# Designing a nanobody against an NfeD-like domain

The target is an NfeD-like C-terminal domain-containing protein from Actinomycetota, possibly just one domain of the full protein.

Target sequence: MTPTSPLGSQVPDDASQDLVGTIGWVTVPIVIGHPGEVVVPVRGGTEAFAAWSDEPVAKNTRVVVVECRTARSVSVSPLNLG

The site centers on strands bearing Gly21, Ile23, Val64, Val66, Ser77 and Pro78, with Val20 and Leu79 in adjoining loops. This largely nonpolar surface also offers two charges, Glu55 and Arg62. The binder is a 125-residue nanobody.

Starting sequence: EVQLVESGGGLVQPGGSLRLSCAASGVTSGAIYMGWFRQAPGKGREFVATHRVEGSGYRTNYADSVKGRFTISRDNAGNSVYLQMNSLRAEDTAVYYCLFVFVSPSNPDSLDGYWGQGTQVTVSS

In silico complex, binder last:
Amino acid sequence: MTPTSPLGSQVPDDASQDLVGTIGWVTVPIVIGHPGEVVVPVRGGTEAFAAWSDEPVAKNTRVVVVECRTARSVSVSPLNLG
Amino acid sequence: EVQLVESGGGLVQPGGSLRLSCAASGVTSGAIYMGWFRQAPGKGREFVATHRVEGSGYRTNYADSVKGRFTISRDNAGNSVYLQMNSLRAEDTAVYYCLFVFVSPSNPDSLDGYWGQGTQVTVSS
């Protein structure tokens, strides 16, 4: 059985539990130099994280987490459907 | 159903080059996001490069540690992604994984993400 989605909360002893690759959505817009907020699915619900991006990302944009910066912050890439 | 298969890994000396490929099967449309990630022993999976839809075109991004050395590209159909890795260093040693995100064929408001099983890259003298 391959691993399932990683958890959003800290689980320090299992690297397969990080958020990288999880799809979420922006709840507070991201601007250059200032983080916004994303919500991602985690075990049992959703969690909010401070979110950084190399480009502005509007509220309600879906994103993929590309990096866990800290326990409470992530870098994301927008998923633009056109 | 959908399967991603990475290939092109191997053992190479520092300063060498490798080209990784990731091919998707079982899909009905091209991916809107294709990314390469890597995981070194005892570490979390880290971002390497991404190639994604942006408006009517595409956008690429690279981790700072690989800029100028690695190049991401895709086929026209959006079913394969490639990573050309030049000037390889010992710290590039890792299992490399691809991640594709598709619009769900059953629900255009839903997105599906898939990981490959990984390909080992070892840079060692």

Numbering runs sequentially along each chain, without an antibody scheme. Nothing here is measured: all structures and outcomes are predictions. Each design mutates the best one so far, called the template, and is compared with it.

## R52K

Binder Arg52, in CDR2, forms a salt bridge with target Glu55, hydrogen-bonds to Ser77 and rests against Pro78. Under R52K, predicted affinity goes up. Lysine keeps both polar contacts and hydrogen-bonds to the Pro78 backbone, so its compact amine may suit this cluster of oxygens better. This design becomes the template.

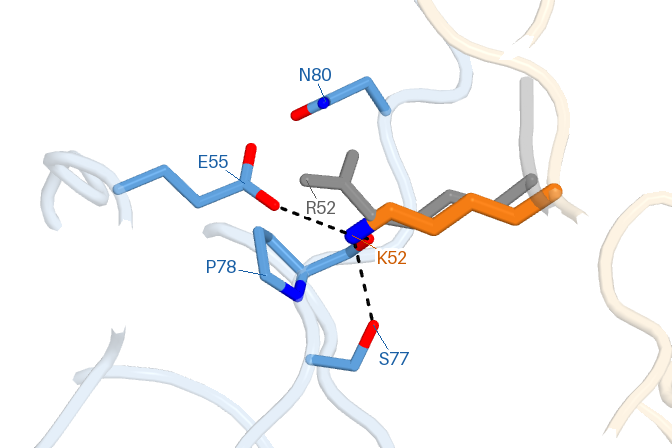
R52K beside target Glu55, Ser77 and Pro78, with the old side chain gray, the new one orange and target residues blue. Dashes in these pictures mark polar contacts in a single prediction; a bond that most other predictions lack is treated as absent in the text.

## I32Y

Binder Ile32, in CDR1, lies against target Leu81. The I32Y design is probably a worse binder, by the prediction. Tyrosine reaches Leu79 through Leu81 and hydrogen-bonds to the backbone of Asn80 and Leu81, but the pose shifts. Accommodating the ring may cost more than these contacts return.

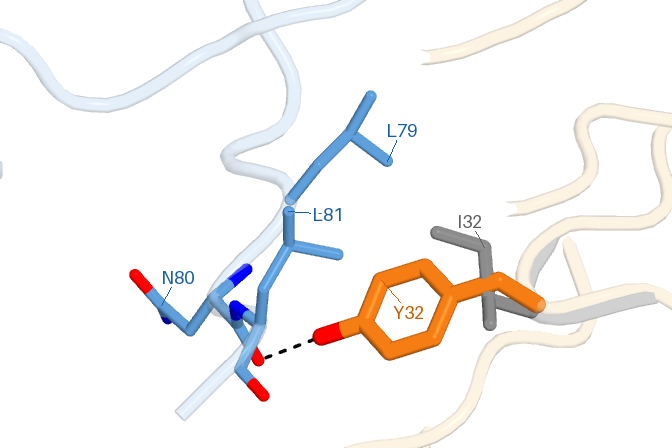
I32Y near target Leu79, Asn80 and Leu81, with the old binder laid onto the new pose.

## V101T and S110T

In the binder's CDR3, Val101 contacts target Ile23, while Ser110 has no steady partner. Carrying V101T and S110T, the modelled complex appears far less stable than the template. No reliable pose emerges. A hydroxyl beside nonpolar Ile23 is a plausible cause, though neither mutation is tested alone.

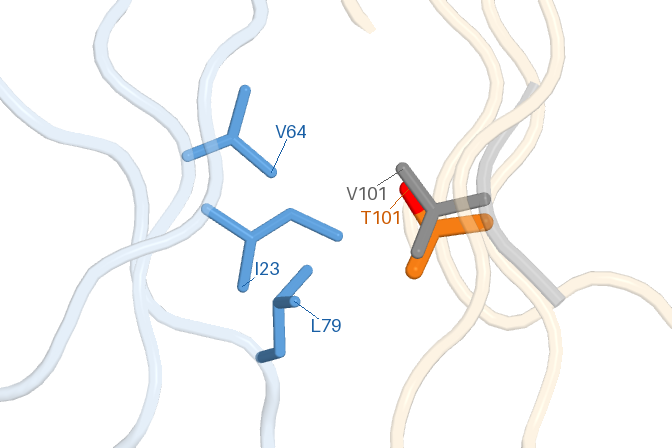
V101T near target Ile23, Val64 and Leu79.

## Y33W, R59K, L99I and D109E

Binder Tyr33 covers target Val64 and Leu79, Arg59 pairs with Glu55, Leu99 sits on Gly21, and Asp109 grazes Arg62. Under these four mutations, predicted affinity goes down. Tryptophan adds Val66 and a hydrogen bond to Ser77, while binder Lys52 loses its own bond to that serine. Lys59 keeps the salt bridge, but Ile99 and Glu109 scarcely reach their partners. Competition for Ser77 or looser cover of Gly21 could be responsible.

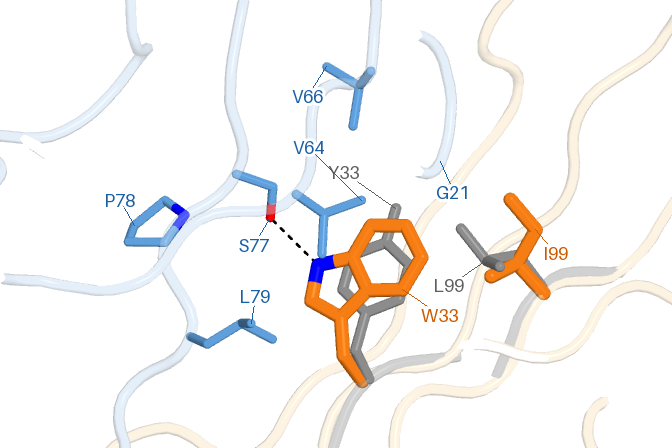
Y33W and L99I near target Gly21, Val64, Val66 and Ser77.

## L99Y and G113S

In CDR3, binder Leu99 sits on target Gly21, and Gly113 brushes Ile23. With L99Y and G113S, the prediction is for a better binder. Tyr99 covers Gly21 and Val64 and hydrogen-bonds to the Gly21 backbone, while Ser113 makes only glancing contact. Glycine leaves its backbone exposed, which may suit a flat ring with a hydroxyl, although the two mutations are not separated. Both enter the template.

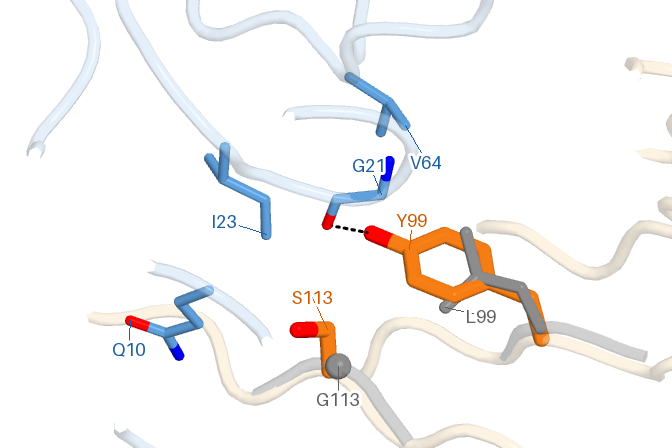
L99Y and G113S near target Gly21, Ile23 and Val64.

## Y33L, K52Q, V101T and S113P

Binder Tyr33 now spans target Val64, Ser77 and Leu79, Lys52 holds its three polar contacts, Val101 meets Ile23, and Ser113 skims Gly21 and Ile23. Carrying these mutations, the modelled complex appears much less stable. Leu33 retains only Leu79, and Gln52 only the Pro78 backbone, although Thr101 still meets Ile23. The pose shifts, and binder Phe37 leaves Val66. Losing both a ring and a salt bridge probably loosens the fit.

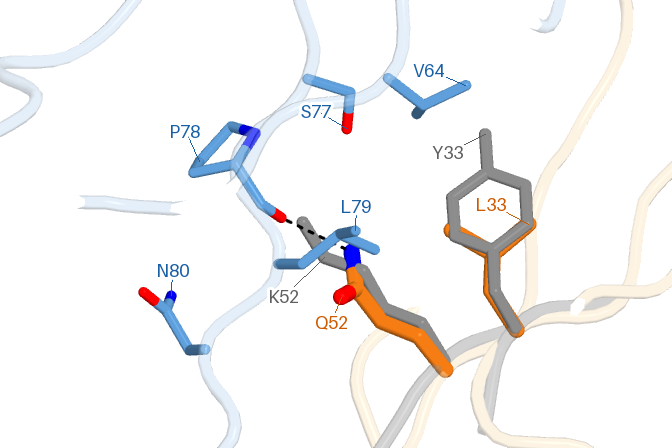
K52Q and Y33L near target Val64, Ser77, Pro78 and Leu79.

## Y33H, K52I, Y99K and L111I

Binder Tyr33 and Tyr99 share target Val64, Lys52 pairs with Glu55, and Leu111 contacts Ile23 and Arg62. Under this set, predicted affinity drops sharply. The binder cannot be placed with confidence. Isoleucine cannot form a salt bridge, and lysine brings charge to a nonpolar patch, so several causes are plausible.

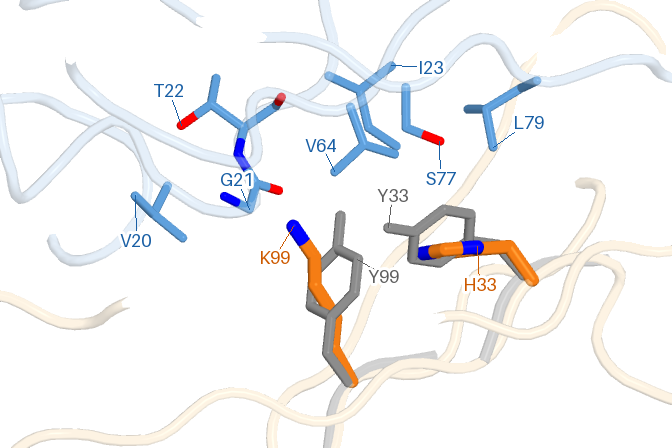
Y99K and Y33H laid onto the earlier pose, near target Gly21, Val64 and Leu79.

## D109S and S110N

Binder Asp109 has a backbone hydrogen bond with target Arg62, and Ser110 has no steady contact. D109S with S110N is probably a neutral change for predicted binding. Ser109 only grazes Arg62 and Asn110 finds no partner, suggesting that the hydrogen bond contributes little. The template is unchanged.

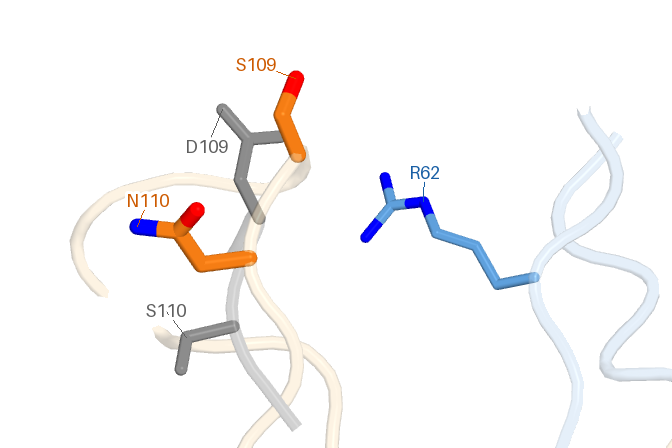
D109S and S110N near target Arg62.

## S110N

Here only binder Ser110, which lacks a steady partner, is mutated. Carrying S110N, the modelled complex appears as stable as the template. Asparagine also stays free of the target, which likely explains the indifference. The mutation is not kept.

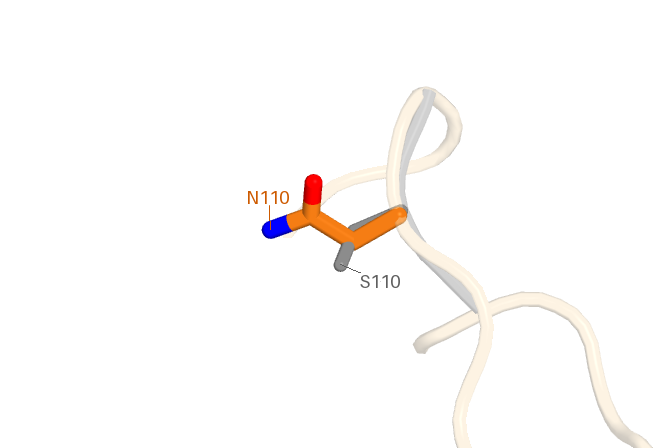
S110N, with no target residue close enough to draw.

## V53H and Y99V

Binder Val53, in CDR2, brushes target Asn80, while Tyr99 engages Gly21 and Val64. Under V53H and Y99V, predicted affinity falls steeply. His53 still only brushes Asn80, and Val99 loses steady contact. The pose shifts, parting binder Phe37 from Val66 and Trp115 from Val20. Valine is probably too short to replace the ring, though histidine may contribute.

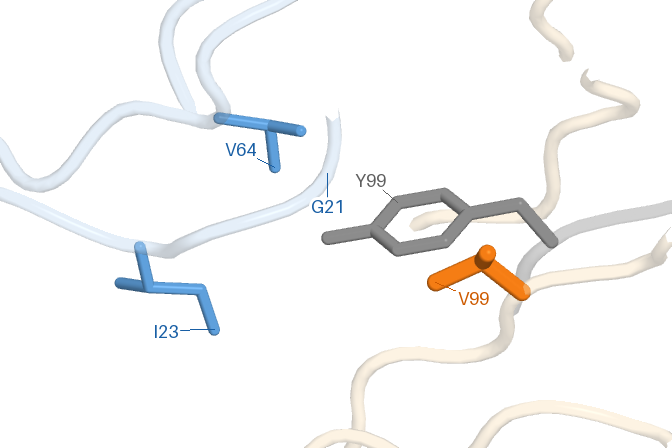
Y99V near target Gly21, Ile23 and Val64.

## Y33R

Binder Tyr33 lies across target Val64, Ser77 and Leu79. Y33R is predicted to make a far worse binder. No dependable pose is found, and this time a single mutation is responsible. Arginine likely fails because it trades a ring for a charge that is costly to bury between valine and leucine.

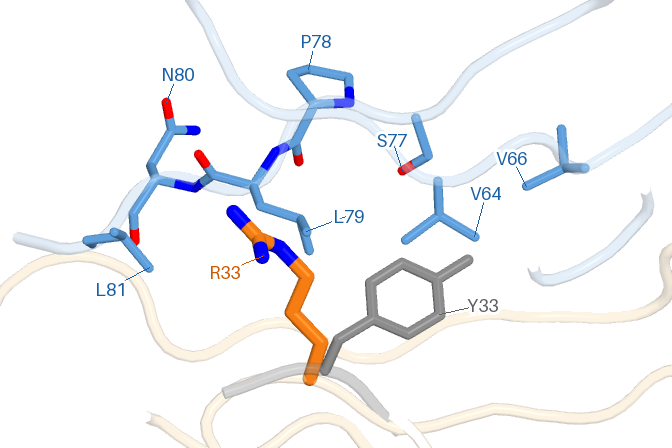
Y33R laid onto the earlier pose, near target Val64, Ser77 and Leu79.

## R59K and D109Y

Binder Arg59, in CDR2, pairs with target Glu55, and Asp109 has its backbone bond with Arg62. Carrying R59K and D109Y, the modelled complex appears about as stable as before. Both interactions survive, and binder Glu54 gains a hydrogen bond to Asn80. Either positive residue seems adequate at 59, and a backbone bond need not depend on the side chain. The template stays.

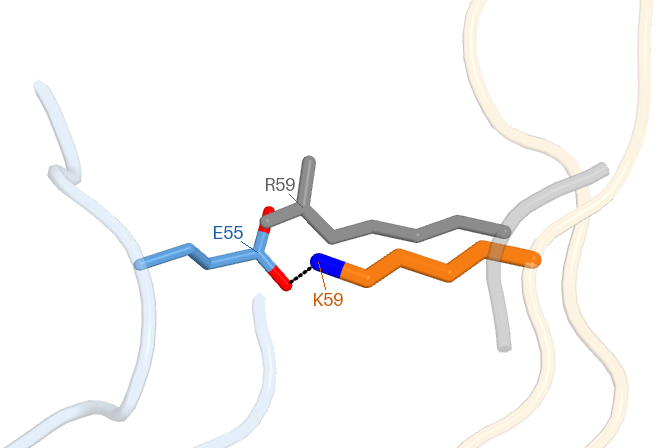
R59K beside target Glu55.

## Y33T, V53E, Y99V and L111K

The binder's Tyr33 and Tyr99 flank target Val64, Val53 skims Asn80, and Leu111 meets Ile23 and Arg62. Under these mutations, predicted affinity goes far down. The pose is left uncertain. Removing both rings could suffice, and Lys111 would also bring a positive charge near Arg62.

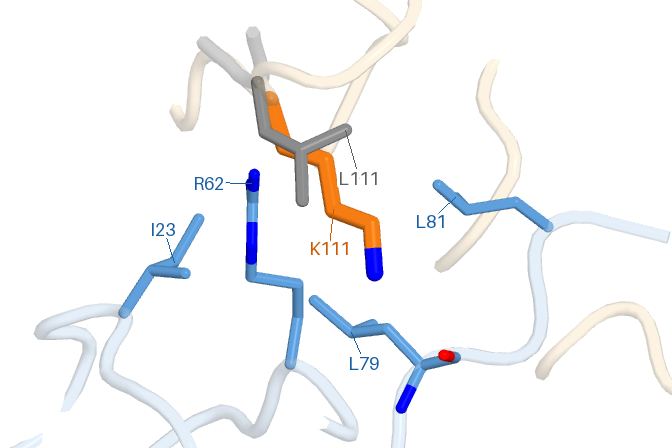
L111K laid onto the earlier pose, near target Ile23, Arg62 and Leu79.

## I32K and G55R

Binder Ile32 rests on target Leu81, and binder Gly55, in CDR2, just reaches the target's terminal Gly82. With I32K and G55R, the prediction is for a much worse binder. No convincing arrangement emerges. Lysine is a poor partner for leucine, which may explain this, but its effect is not isolated.

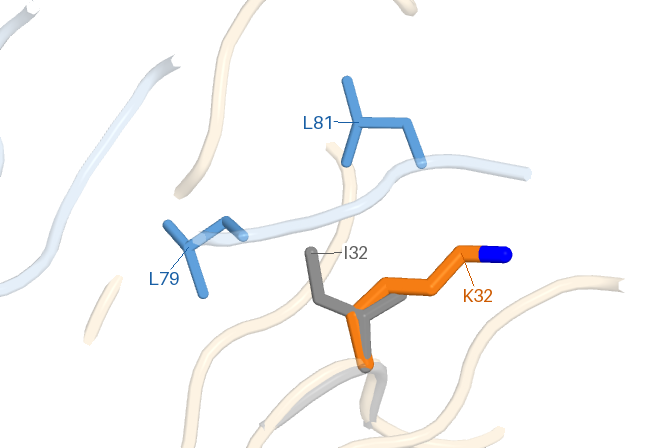
I32K laid onto the earlier pose, near target Leu79 and Leu81.

## Y33R, Y99R, L111Y and S113N

Binder Tyr33 and Tyr99 cover the surface around target Val64, Leu111 contacts Ile23 and Arg62, and Ser113 skims Ile23. Carrying these mutations, the modelled complex appears far less stable. Its geometry is unresolved. Y33R alone has the same effect, so we learn little about the other three.

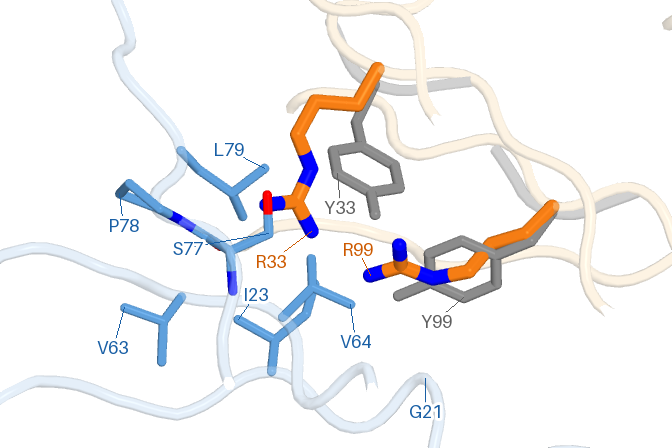
Y33R and Y99R laid onto the earlier pose, near target Gly21, Val64 and Leu79.

## K52R and L111D

Binder Lys52 links target Glu55, Ser77 and Pro78, and Leu111 lies against Ile23 and Arg62. Under K52R and L111D, predicted affinity declines. Arg52 keeps Glu55 and Pro78, but Ser77 now hydrogen-bonds to binder Tyr33. Asp111 gains a salt bridge with Arg62 and gives up Ile23. The new bridge evidently cannot offset the other changes, one of which undoes the favorable R52K.

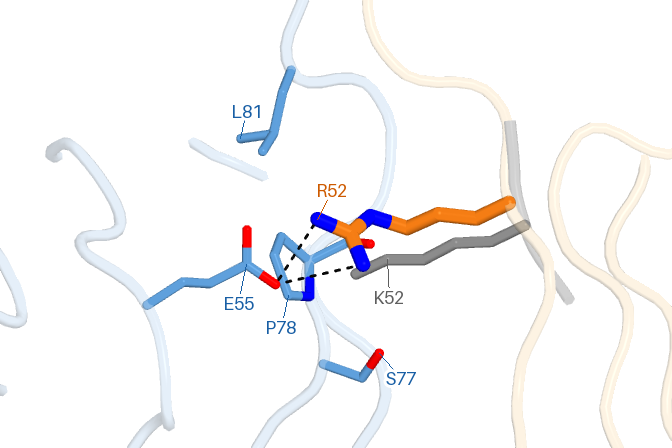
K52R beside target Glu55, Ser77 and Pro78.

## E54D, G55R, S110N and L111V

Binder Glu54 sits near the like charge of target Glu55. Binder Gly55 grazes Gly82, Ser110 has no steady partner, and Leu111 contacts Ile23 and Arg62. This combination is predicted to give a better binder.

Val111 nestles among target Ile23, Leu79 and Leu81. Binder Ile32 gains Leu79, Val53 settles against Asn80, and Ser113 against Ile23. The binder's Arg55 and Asn110 make only light contact, and its Asp54 remains near target Glu55. Closer nonpolar packing is a plausible explanation, though no one mutation can take the credit. All four enter the template.

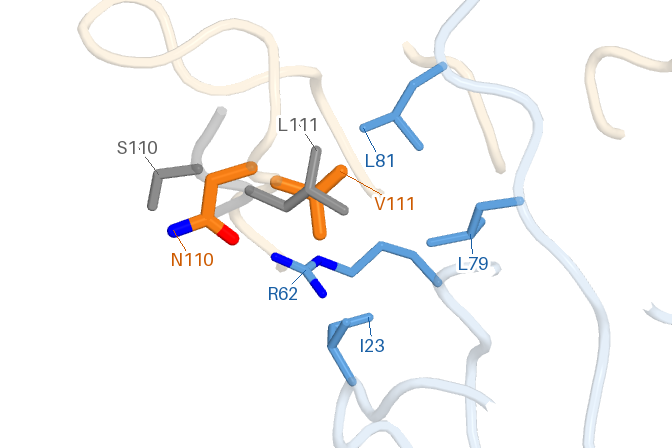
L111V and S110N near target Ile23, Arg62, Leu79 and Leu81.

## I32P, Y33R, P108W and S113T

Binder Ile32 contacts target Leu79 and Leu81, Tyr33 covers Val64 and Leu79, Pro108 brushes Leu81, and Ser113 meets Ile23. Carrying these mutations, the modelled complex appears much less stable than the template. The binder has no well-defined placement. Y33R is again a likely cause, and proline may further distort CDR1.

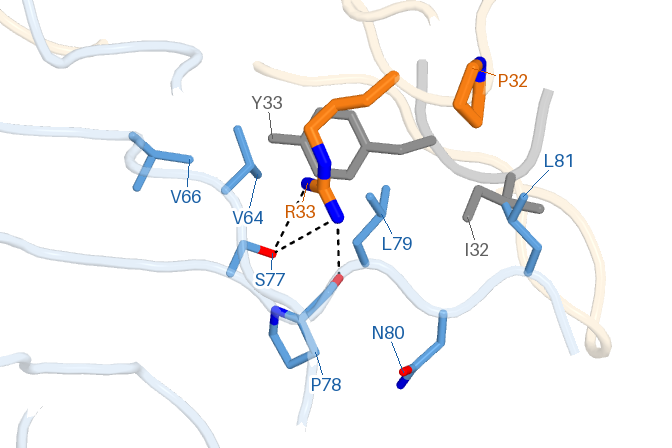
Y33R and I32P near target Val64, Leu79 and Leu81.

## I32V, Y33A, K52R and D109E

Binder Ile32 and Tyr33 share target Leu79, Lys52 holds its polar cluster, and Asp109 grazes Arg62 and Leu81. Under these mutations, predicted affinity plunges. No trustworthy pose results. Earlier designs with Arg52 or Glu109 keep a pose, so suspicion falls on the shrunken CDR1 side chains, especially alanine.

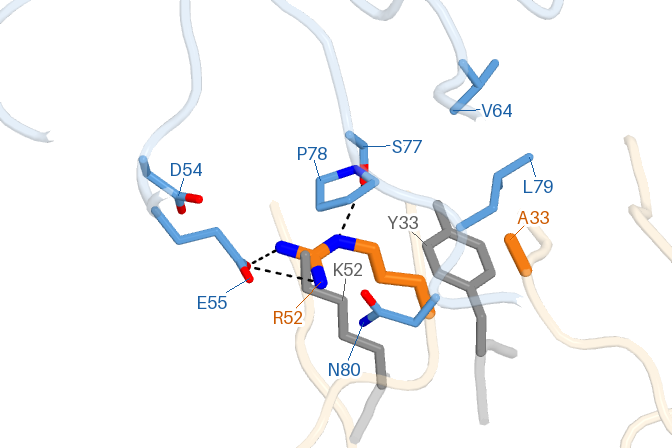
K52R and Y33A near target Glu55, Val64, Ser77 and Leu79.

## What the target wants from a binder

The best design carries R52K, E54D, G55R, L99Y, S110N, L111V and G113S. It is predicted to bind far better than the starting nanobody, with a confidently modelled interface.

Final sequence: EVQLVESGGGLVQPGGSLRLSCAASGVTSGAIYMGWFRQAPGKGREFVATHKVDRSGYRTNYADSVKGRFTISRDNAGNSVYLQMNSLRAEDTAVYYCYFVFVSPSNPDNVDSYWGQGTQVTVSS

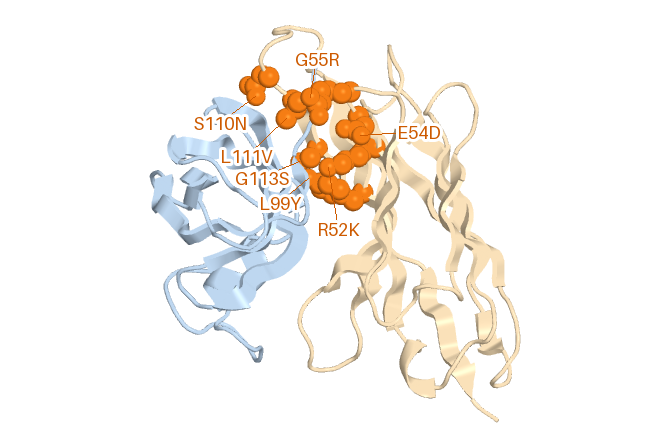
The final complex, with the target pale blue, the binder pale orange and side chains that differ from the start as orange spheres.

The predictions favor tyrosines at binder positions 33 and 99, covering target Val64, Leu79 and Gly21. Around them, they favor modest nonpolar side chains at 32, 101 and 111, facing Ile23, Leu79 and Leu81. Framework Phe37, Phe47 and Trp115 complete the cover over Val20, Gly21 and Val66, though they are never varied.

On the polar side, they favor lysine at binder position 52, where it joins target Glu55, Ser77 and Pro78. Arginine or lysine at 59 supplies a second salt bridge to Glu55. Binder positions 109 and 110 appear tolerant.

The predictions disfavor arginine at binder position 33 and tyrosine at 32. Less directly, because the mutations come in groups, they argue against shrinking either central tyrosine, removing the charge at 52, or placing charges against the nonpolar surface.